# Mutating an antibody Fv against TrpR protein YerC/YecD

The target is TrpR protein YerC/YecD from Coriobacteriales.

Target sequence, whose residues carry no prefix: MSCPWRRAGRMARSASERIGSADAERLYRAVGLVSDPFEARAFLQDLLSPKEVEELARRLRVATMLRDGASYLEVSRQTGASSTTVSRVSKCLNGEAGGYRRVLARMDGE

Starting Fv, with heavy (H:) and light (L:) chains each numbered sequentially: VH: EVQLVESGGGLVQPGGSLRLSCAASGYTFSGRYSHWVRQAPGKGLEWVGYNYPYTGNTNYNEKFKGRFTISSDKSKNTAYLQMNSLRAEDTAVYYCSRADYSKGMAYWGQGTLVTVSS VL: DIQMTQSPSSLSASVGDRVTITCRASQAIIDTLAWYQQKPGKAPKLLIYSADNLITGVPSRFSGSGSGTDFTLTISSLQPEDFATYYCQENFGLSSTFGQGTKVEIK

Computed backbone of the complex, before any changes:
Amino acid sequence: MSCPWRRAGRMARSASERIGSADAERLYRAVGLVSDPFEARAFLQDLLSPKEVEELARRLRVATMLRDGASYLEVSRQTGASSTTVSRVSKCLNGEAGGYRRVLARMDGE
Amino acid sequence: EVQLVESGGGLVQPGGSLRLSCAASGYTFSGRYSHWVRQAPGKGLEWVGYNYPYTGNTNYNEKFKGRFTISSDKSKNTAYLQMNSLRAEDTAVYYCSRADYSKGMAYWGQGTLVTVSS
Amino acid sequence: DIQMTQSPSSLSASVGDRVTITCRASQAIIDTLAWYQQKPGKAPKLLIYSADNLITGVPSRFSGSGSGTDFTLTISSLQPEDFATYYCQENFGLSSTFGQGTKVEIK
């Protein structure tokens, strides 16, 4: 089961051809260097619009509720996410990358 | 390992009450949905309800509302099923289970038998 | 509440047969369907989640398919240890409803 988030490739081809996999790796490295929540807030607030922060926070809450065993309907009602969004997050949660699973496990240990 | 152990089953007269327990270990009990499922002799699986210990949120099969109460005690890692006004048709093996990761119920106890009979 | 209708209620089959069991939901549940196997005196065992995802350790002769309202469990070549009762279960709604079960018996 693969993580199905739409890649911006076709629409971004004219504008974002200048941004490639090396730039993405640089972003991953930058996020990995953030060492506390205070610094993370500062970096993410500079990097993302308020709407982008809200959407990412929604996805994280969806993943958390699904990990805990909530039904799709309960998740949708509490987060405002569509059933389609809930389904997409579920595929990533159960997918090969394991990003949600690893991070959520570490957050439980705090 | 994850373990779920039901207890508290036994013989009870019609109209009586019984409290079942489900002792959980090997995981963060408060962070997972706990379910009760029953099976009458020779019959299929019947969902009774769930509890999410972190918030106390519960939901029930409408068939049992008013007679059965599901709860939990996070400090004891234990889920409870309180059954009141018991009837002969409540005779069943009662299971607790854990649902998580959009996967349904991967973990089950061995069940505890409740017999309602004169 | 979502109602789950399983068919057939029972079937007889021989070792090596292809067996198909269906489950229908009273409303769309996307892919939030699980399949369980239960042998007498035992707790149910989860086989498949999210309609078509096989639990680790379950033999590859088991497969699931479907979305929306219609779902299928298939055993491609029935083995002696597969004679059991099979249940579907939805995980979409606030309730968590099981189908009534399908008993697979030796012919």

All structures and binding outcomes here are computed rather than measured.

## Step 1

Does the Fv lose affinity if we mutate H:Tyr33 to His, H:Tyr52 to Phe and L:Thr32 to Leu? Yes, a large loss is predicted, so the starting design remains our template.

In that template, H:Tyr33 lies against target Asp68, Gly69 and Ala70 and hydrogen-bonds to Glu74. H:Tyr52 hydrogen-bonds to Asp68, and L:Thr32 rests on Tyr72. The variant cannot be placed reliably. Removing both tyrosine hydroxyls beside acidic residues may hurt, but we cannot single out one mutation.

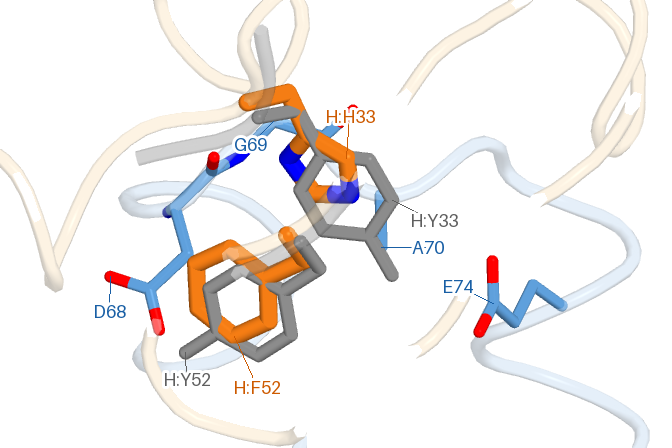
H:Tyr33 to His and H:Tyr52 to Phe are overlaid on the template's pose, with old side chains gray, new ones orange, and target Asp68, Gly69, Ala70 and Glu74 blue. In every panel, a dashed line is a polar contact in that particular model; only those that persist from model to model count as bonds in the text.

## Step 2

Should we worry that H:Tyr101 to Met might wreck binding? No, it is predicted to enhance it, and this variant becomes the template.

The tyrosine sits against Arg67, Leu93 and Arg101 of the target, with backbone hydrogen bonds to Leu66 and Asn94. Methionine keeps both bonds, still meets Arg67 and Leu93, and adds a backbone-to-backbone bond with Arg67. A flexible, nonpolar side chain may let the loop settle closer.

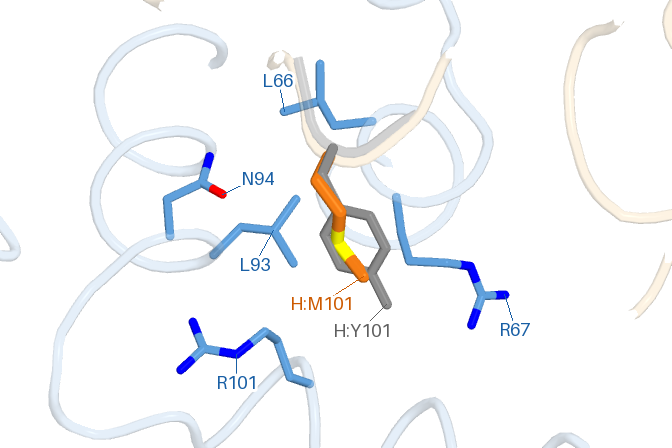
H:Tyr101 to Met is shown with target Leu66, Arg67, Leu93, Asn94 and Arg101.

## Step 3

If we introduce H:Ser102 to Met, should the binder improve? No, expect a steep decline.

Serine hydrogen-bonds to target Ser90, whereas the variant has no dependable pose. Methionine lacks the hydroxyl and may be too long for this spot.

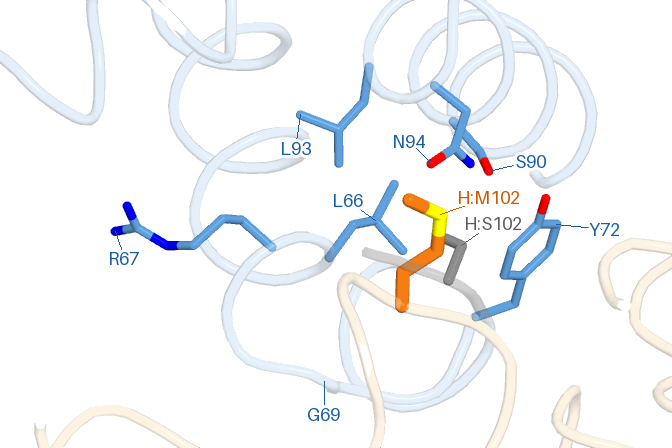
H:Ser102 to Met is shown near target Leu66, Tyr72, Ser90 and Asn94.

## Step 4

Is H:Ser102 to Trp favourable or unfavourable for binding? Strongly unfavourable, by prediction.

Tryptophan leans on Asn94 but gives up the bond to Ser90. Next door, H:Met101 loses its backbone bonds to Leu66 and Asn94, suggesting that the bulky ring displaces the loop.

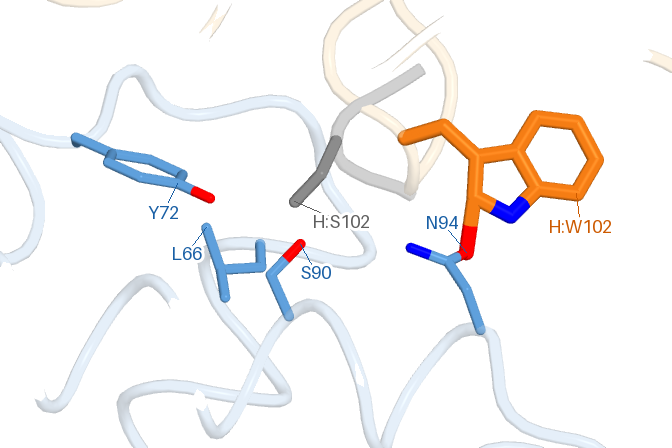
H:Ser102 to Trp is shown with target Leu66, Tyr72, Ser90 and Asn94.

## Step 5

How does H:Tyr52 to Lys look for binding? Poor; modelled binding deteriorates.

Lysine replaces the hydrogen bond to Asp68 with a salt bridge, and contacts appear elsewhere with Gly69 and Asn94. However, H:Met101 loses its backbone bond to Leu66, and L:Tyr49 leaves target Met1. The new charge pair apparently does not repay those losses and the missing ring.

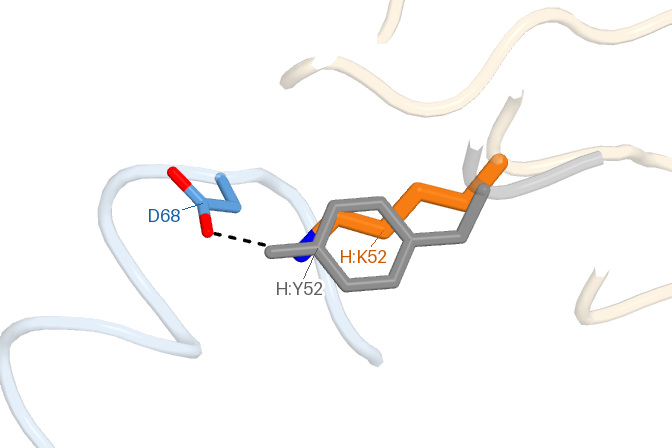
H:Tyr52 to Lys is shown beside target Asp68.

## Step 6

Does combining H:Tyr33 to Val, H:Asp100 to Thr and L:Gly93 to Leu cost affinity? Yes, predicted affinity falls sharply.

In the template, H:Tyr33 covers Asp68 through Ala70, H:Asp100 only grazes the target, and L:Gly93 makes a backbone hydrogen bond to Ser71. No trustworthy complex emerges for the variant. Valine may cover too little, or leucine may crowd its loop, but their effects cannot be separated.

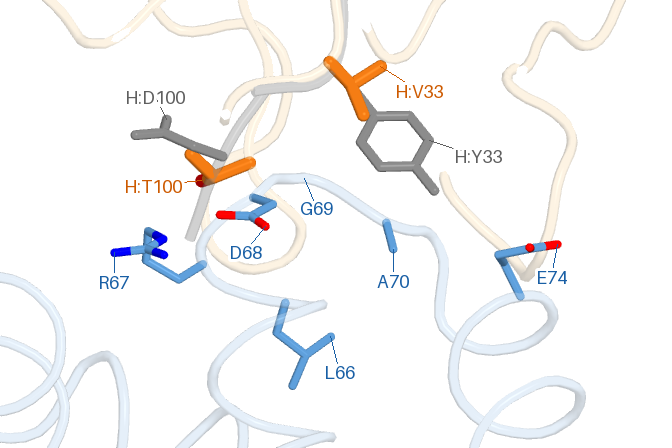
H:Tyr33 to Val and H:Asp100 to Thr are overlaid on the template's pose, beside target Leu66 through Ala70 and Glu74.

## Step 7

Is there reason to fear for binding with L:Asp31 to Glu and L:Leu94 to Thr? No, it is predicted to strengthen, and both mutations enter the template.

Aspartate hardly reaches the target. Glutamate, one carbon longer, hydrogen-bonds to Tyr72 and Ser87 and lies against Tyr72. L:Thr94 gives up leucine's packing with Leu73, Glu74 and Arg77. The added reach looks the likelier source of the gain, though neither mutation is tested alone.

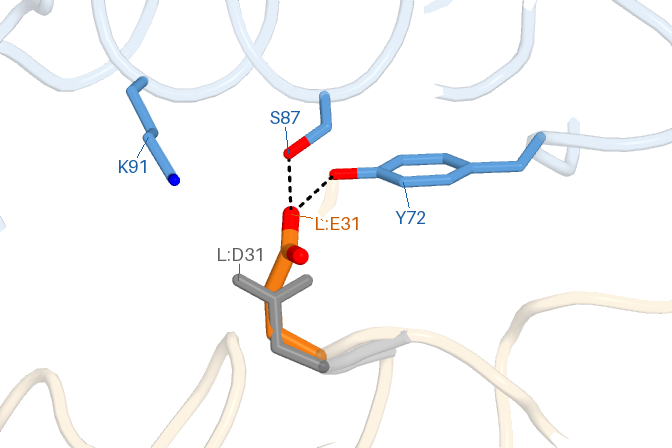
L:Asp31 to Glu is shown with target Tyr72, Ser87 and Lys91.

## Step 8

Should we expect H:Tyr33 to His, on its own, to improve the binder? No, expect a decline.

Histidine keeps the backbone pairing with Asp68, adds another bond to that backbone, and still touches Gly69 and Ala70. It loses the packing against Asp68 and the hydrogen bond to Glu74, probably because it cannot span the patch as tyrosine does.

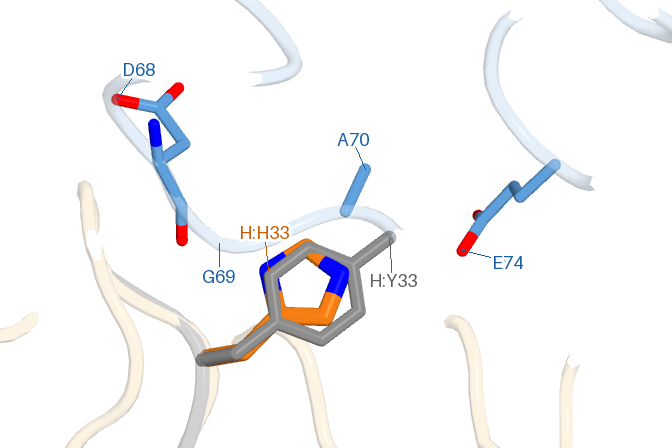
H:Tyr33 to His is shown with target Asp68, Gly69, Ala70 and Glu74.

## Step 9

Are H:Ser102 to Thr and L:Tyr49 to His together favourable or unfavourable? Unfavourable for predicted binding.

Threonine retains a hydroxyl, yet rests against Tyr72 instead of bonding to Ser90. L:His49 only brushes Asn94, where the framework tyrosine sits closely, and L:Ile30 parts from Ser83. Either mutation could be responsible.

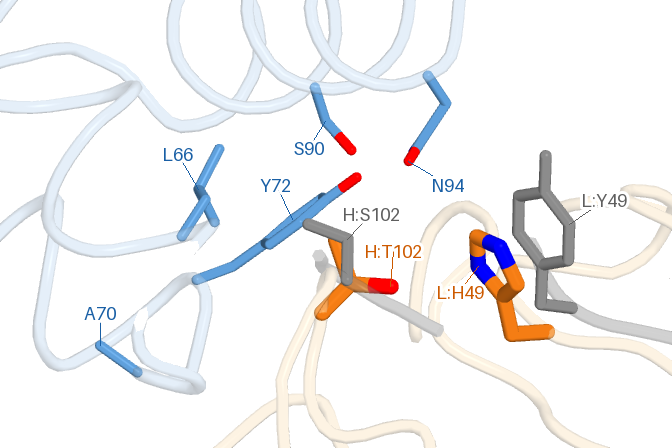
H:Ser102 to Thr and L:Tyr49 to His are shown near target Tyr72, Ser90 and Asn94.

## Step 10

How do H:Met101 to Gln, L:Glu31 to Thr and L:Gly93 to Gln look together? Very poor; computed binding drops a long way.

The template residues engage the Arg67 and Leu93 patch, Tyr72 and Ser87, and Ser71, respectively. With the variant's placement uncertain, we can only suspect that H:Gln101 is too polar, L:Thr31 too short or L:Gln93 too large.

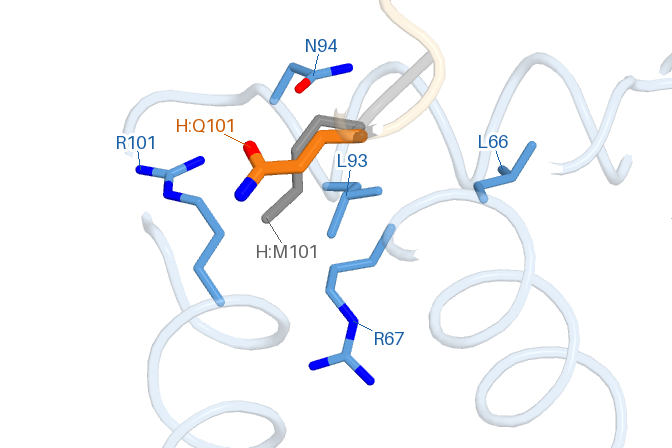
H:Met101 to Gln is shown with target Leu66, Arg67, Leu93, Asn94 and Arg101.

## Step 11

Does the L:Phe92 to Val variant lose affinity? Yes, the predicted loss is large.

Phenylalanine presses against Tyr72 while its backbone pairs with that of Leu73. The valine variant finds no convincing pose. Since valine offers the same backbone groups, the loss probably comes from swapping a broad ring for a short, branched side chain.

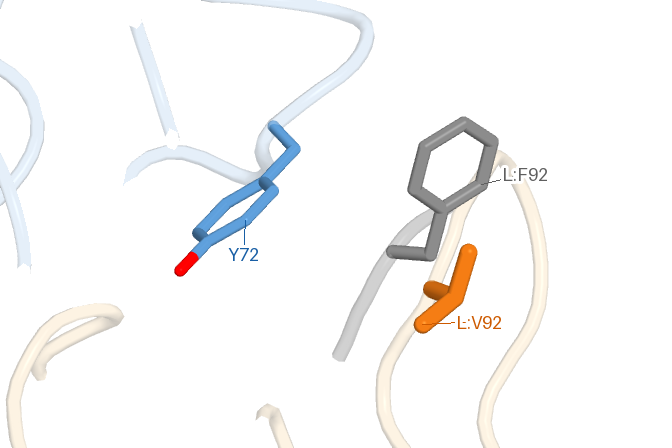
L:Phe92 to Val is shown beside target Tyr72.

## Step 12

Should H:Arg32 to Asp worry us? Yes, binding is predicted to worsen greatly.

Arginine sits near the like-charged target Arg67, but also touches Asp68 and forms a salt bridge with it. The variant has no reliable pose. Reversing the charge likely repels Asp68, outweighing any relief near Arg67.

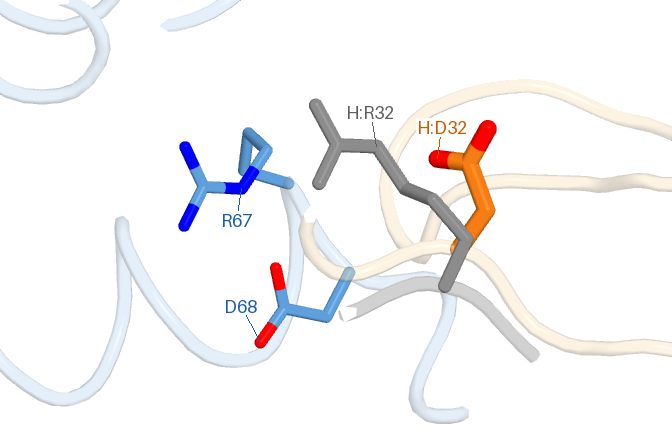
H:Arg32 to Asp is overlaid on the template's pose beside target Arg67 and Asp68.

## Step 13

If we introduce H:Phe29 to Ile, H:Lys103 to Arg and L:Phe92 to Tyr, should the binder improve? Yes, improvement is expected, and all three join the template.

Lysine only skims Asn94, while arginine, with its broad, donor-rich tip, lies against it and hydrogen-bonds to it. L:Tyr92 preserves the contacts with Tyr72 and Leu73, and neither H:Phe29 nor H:Ile29 steadily touches the target. Arginine offers the most visible explanation, but its contribution is not isolated.

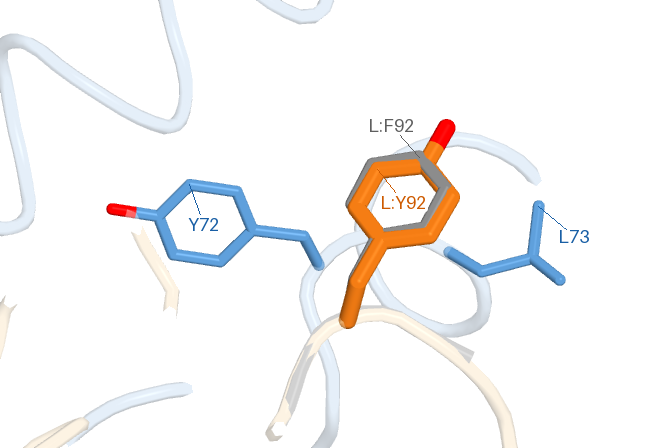
L:Phe92 to Tyr is shown with target Tyr72 and Leu73.

## Step 14

Would you call H:Asn57 to Asp with L:Tyr92 to Lys favourable or unfavourable? The prediction is heavily unfavourable.

H:Asn57 hydrogen-bonds to Glu74, so aspartate would set two negative charges together. Lysine removes the ring beside Tyr72. Both are plausible causes, though the variant yields no firm structure to check.

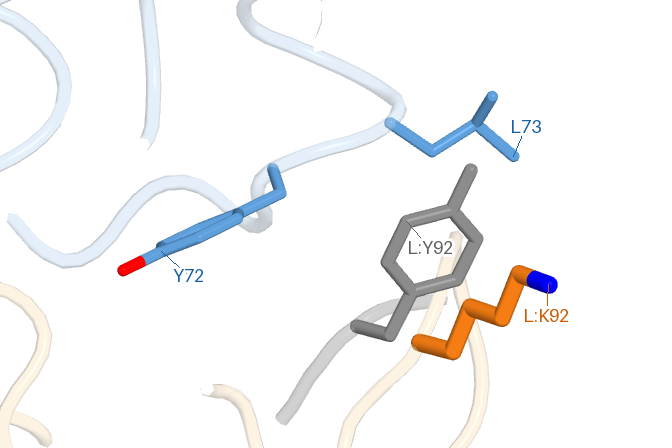
L:Tyr92 to Lys is shown with target Tyr72 and Leu73.

## Step 15

How does H:Ser102 to Gly with L:Glu31 to Asp look? Poor; predicted binding weakens.

Glycine trades the Ser90 bond for a backbone bond with Leu66, and aspartate falls short of bonding to Tyr72 and Ser87. L:Gly93 also loses its bond to Ser71, although L:Ile30 regains Ser83. This fits a preference for serine and glutamate without telling us which matters more.

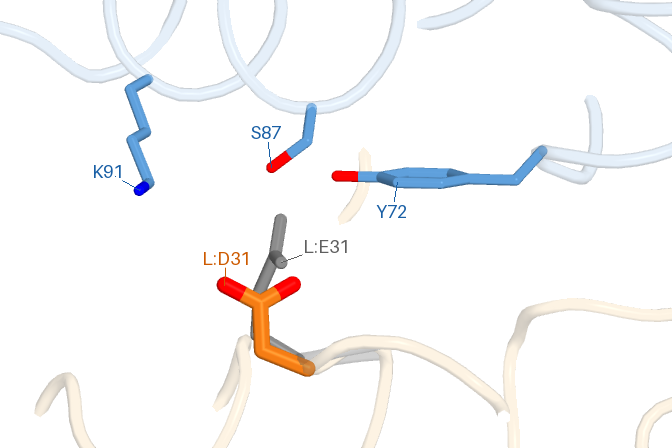
L:Glu31 to Asp is shown with target Tyr72, Ser87 and Lys91.

## Step 16

Is affinity lost with H:Ala99 to Gly and L:Glu31 to Asn? Yes, modelled affinity is far lower.

H:Ala99 lightly touches Asp68 and Gly69, while L:Glu31 bonds to Tyr72 and Ser87. The variant's position is unresolved. Asparagine may lack the reach, and glycine may loosen the heavy-chain loop.

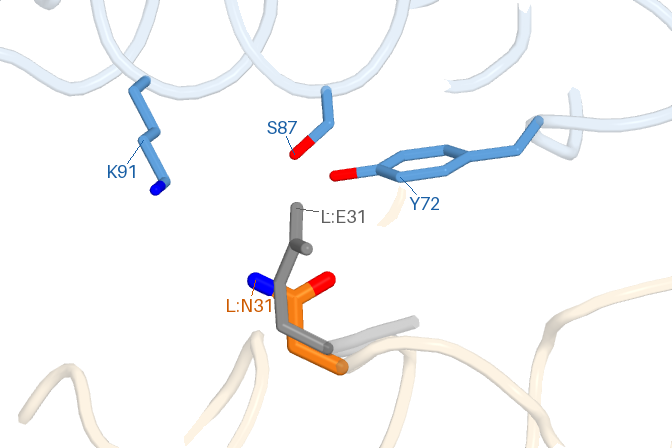
L:Glu31 to Asn is shown with target Tyr72, Ser87 and Lys91.

## What this target wants from a binder

The best design is the template from step 13: VH: EVQLVESGGGLVQPGGSLRLSCAASGYTISGRYSHWVRQAPGKGLEWVGYNYPYTGNTNYNEKFKGRFTISSDKSKNTAYLQMNSLRAEDTAVYYCSRADMSRGMAYWGQGTLVTVSS VL: DIQMTQSPSSLSASVGDRVTITCRASQAIIETLAWYQQKPGKAPKLLIYSADNLITGVPSRFSGSGSGTDFTLTISSLQPEDFATYYCQENYGTSSTFGQGTKVEIK

It carries H:Phe29 to Ile, H:Tyr101 to Met, H:Lys103 to Arg, L:Asp31 to Glu, L:Phe92 to Tyr and L:Leu94 to Thr. It is predicted to bind far better than the start, with a confidently modelled interface.

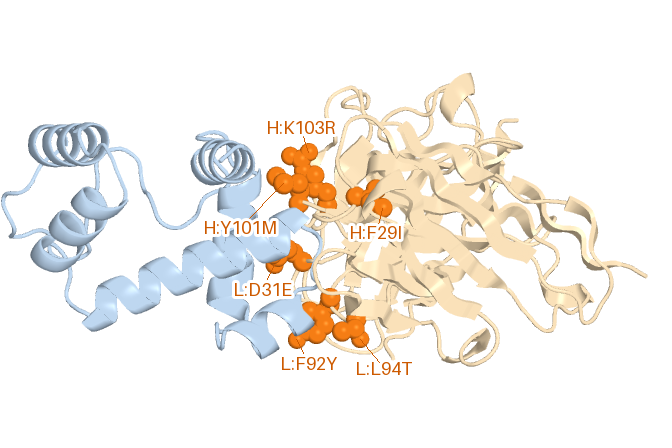
The final complex is shown with the target pale blue, the binder pale orange, and side chains that differ from the start as orange spheres.

Around the target's acidic Asp68 and Glu74, the predictions favour a positive charge at H:Arg32, hydroxyl-bearing rings at H:Tyr33 and H:Tyr52, and probably a neutral donor at H:Asn57. Against Arg67 and Leu93 they favour flexible, nonpolar H:Met101, held by backbone bonds. Beside it, small H:Ser102 bonds to Ser90, and H:Arg103 plausibly helps at Asn94.

Around Tyr72, they favour an aromatic ring, L:Phe92 or L:Tyr92. Combined mutations also point, less firmly, to the reach of L:Glu31 and to keeping L:Gly93 beside Ser71.

The predictions argue against acidic side chains facing Asp68 or Glu74, bulk in place of H:Ser102, and replacing H:Tyr33, H:Tyr52 or L:Tyr92 with smaller or nonaromatic residues.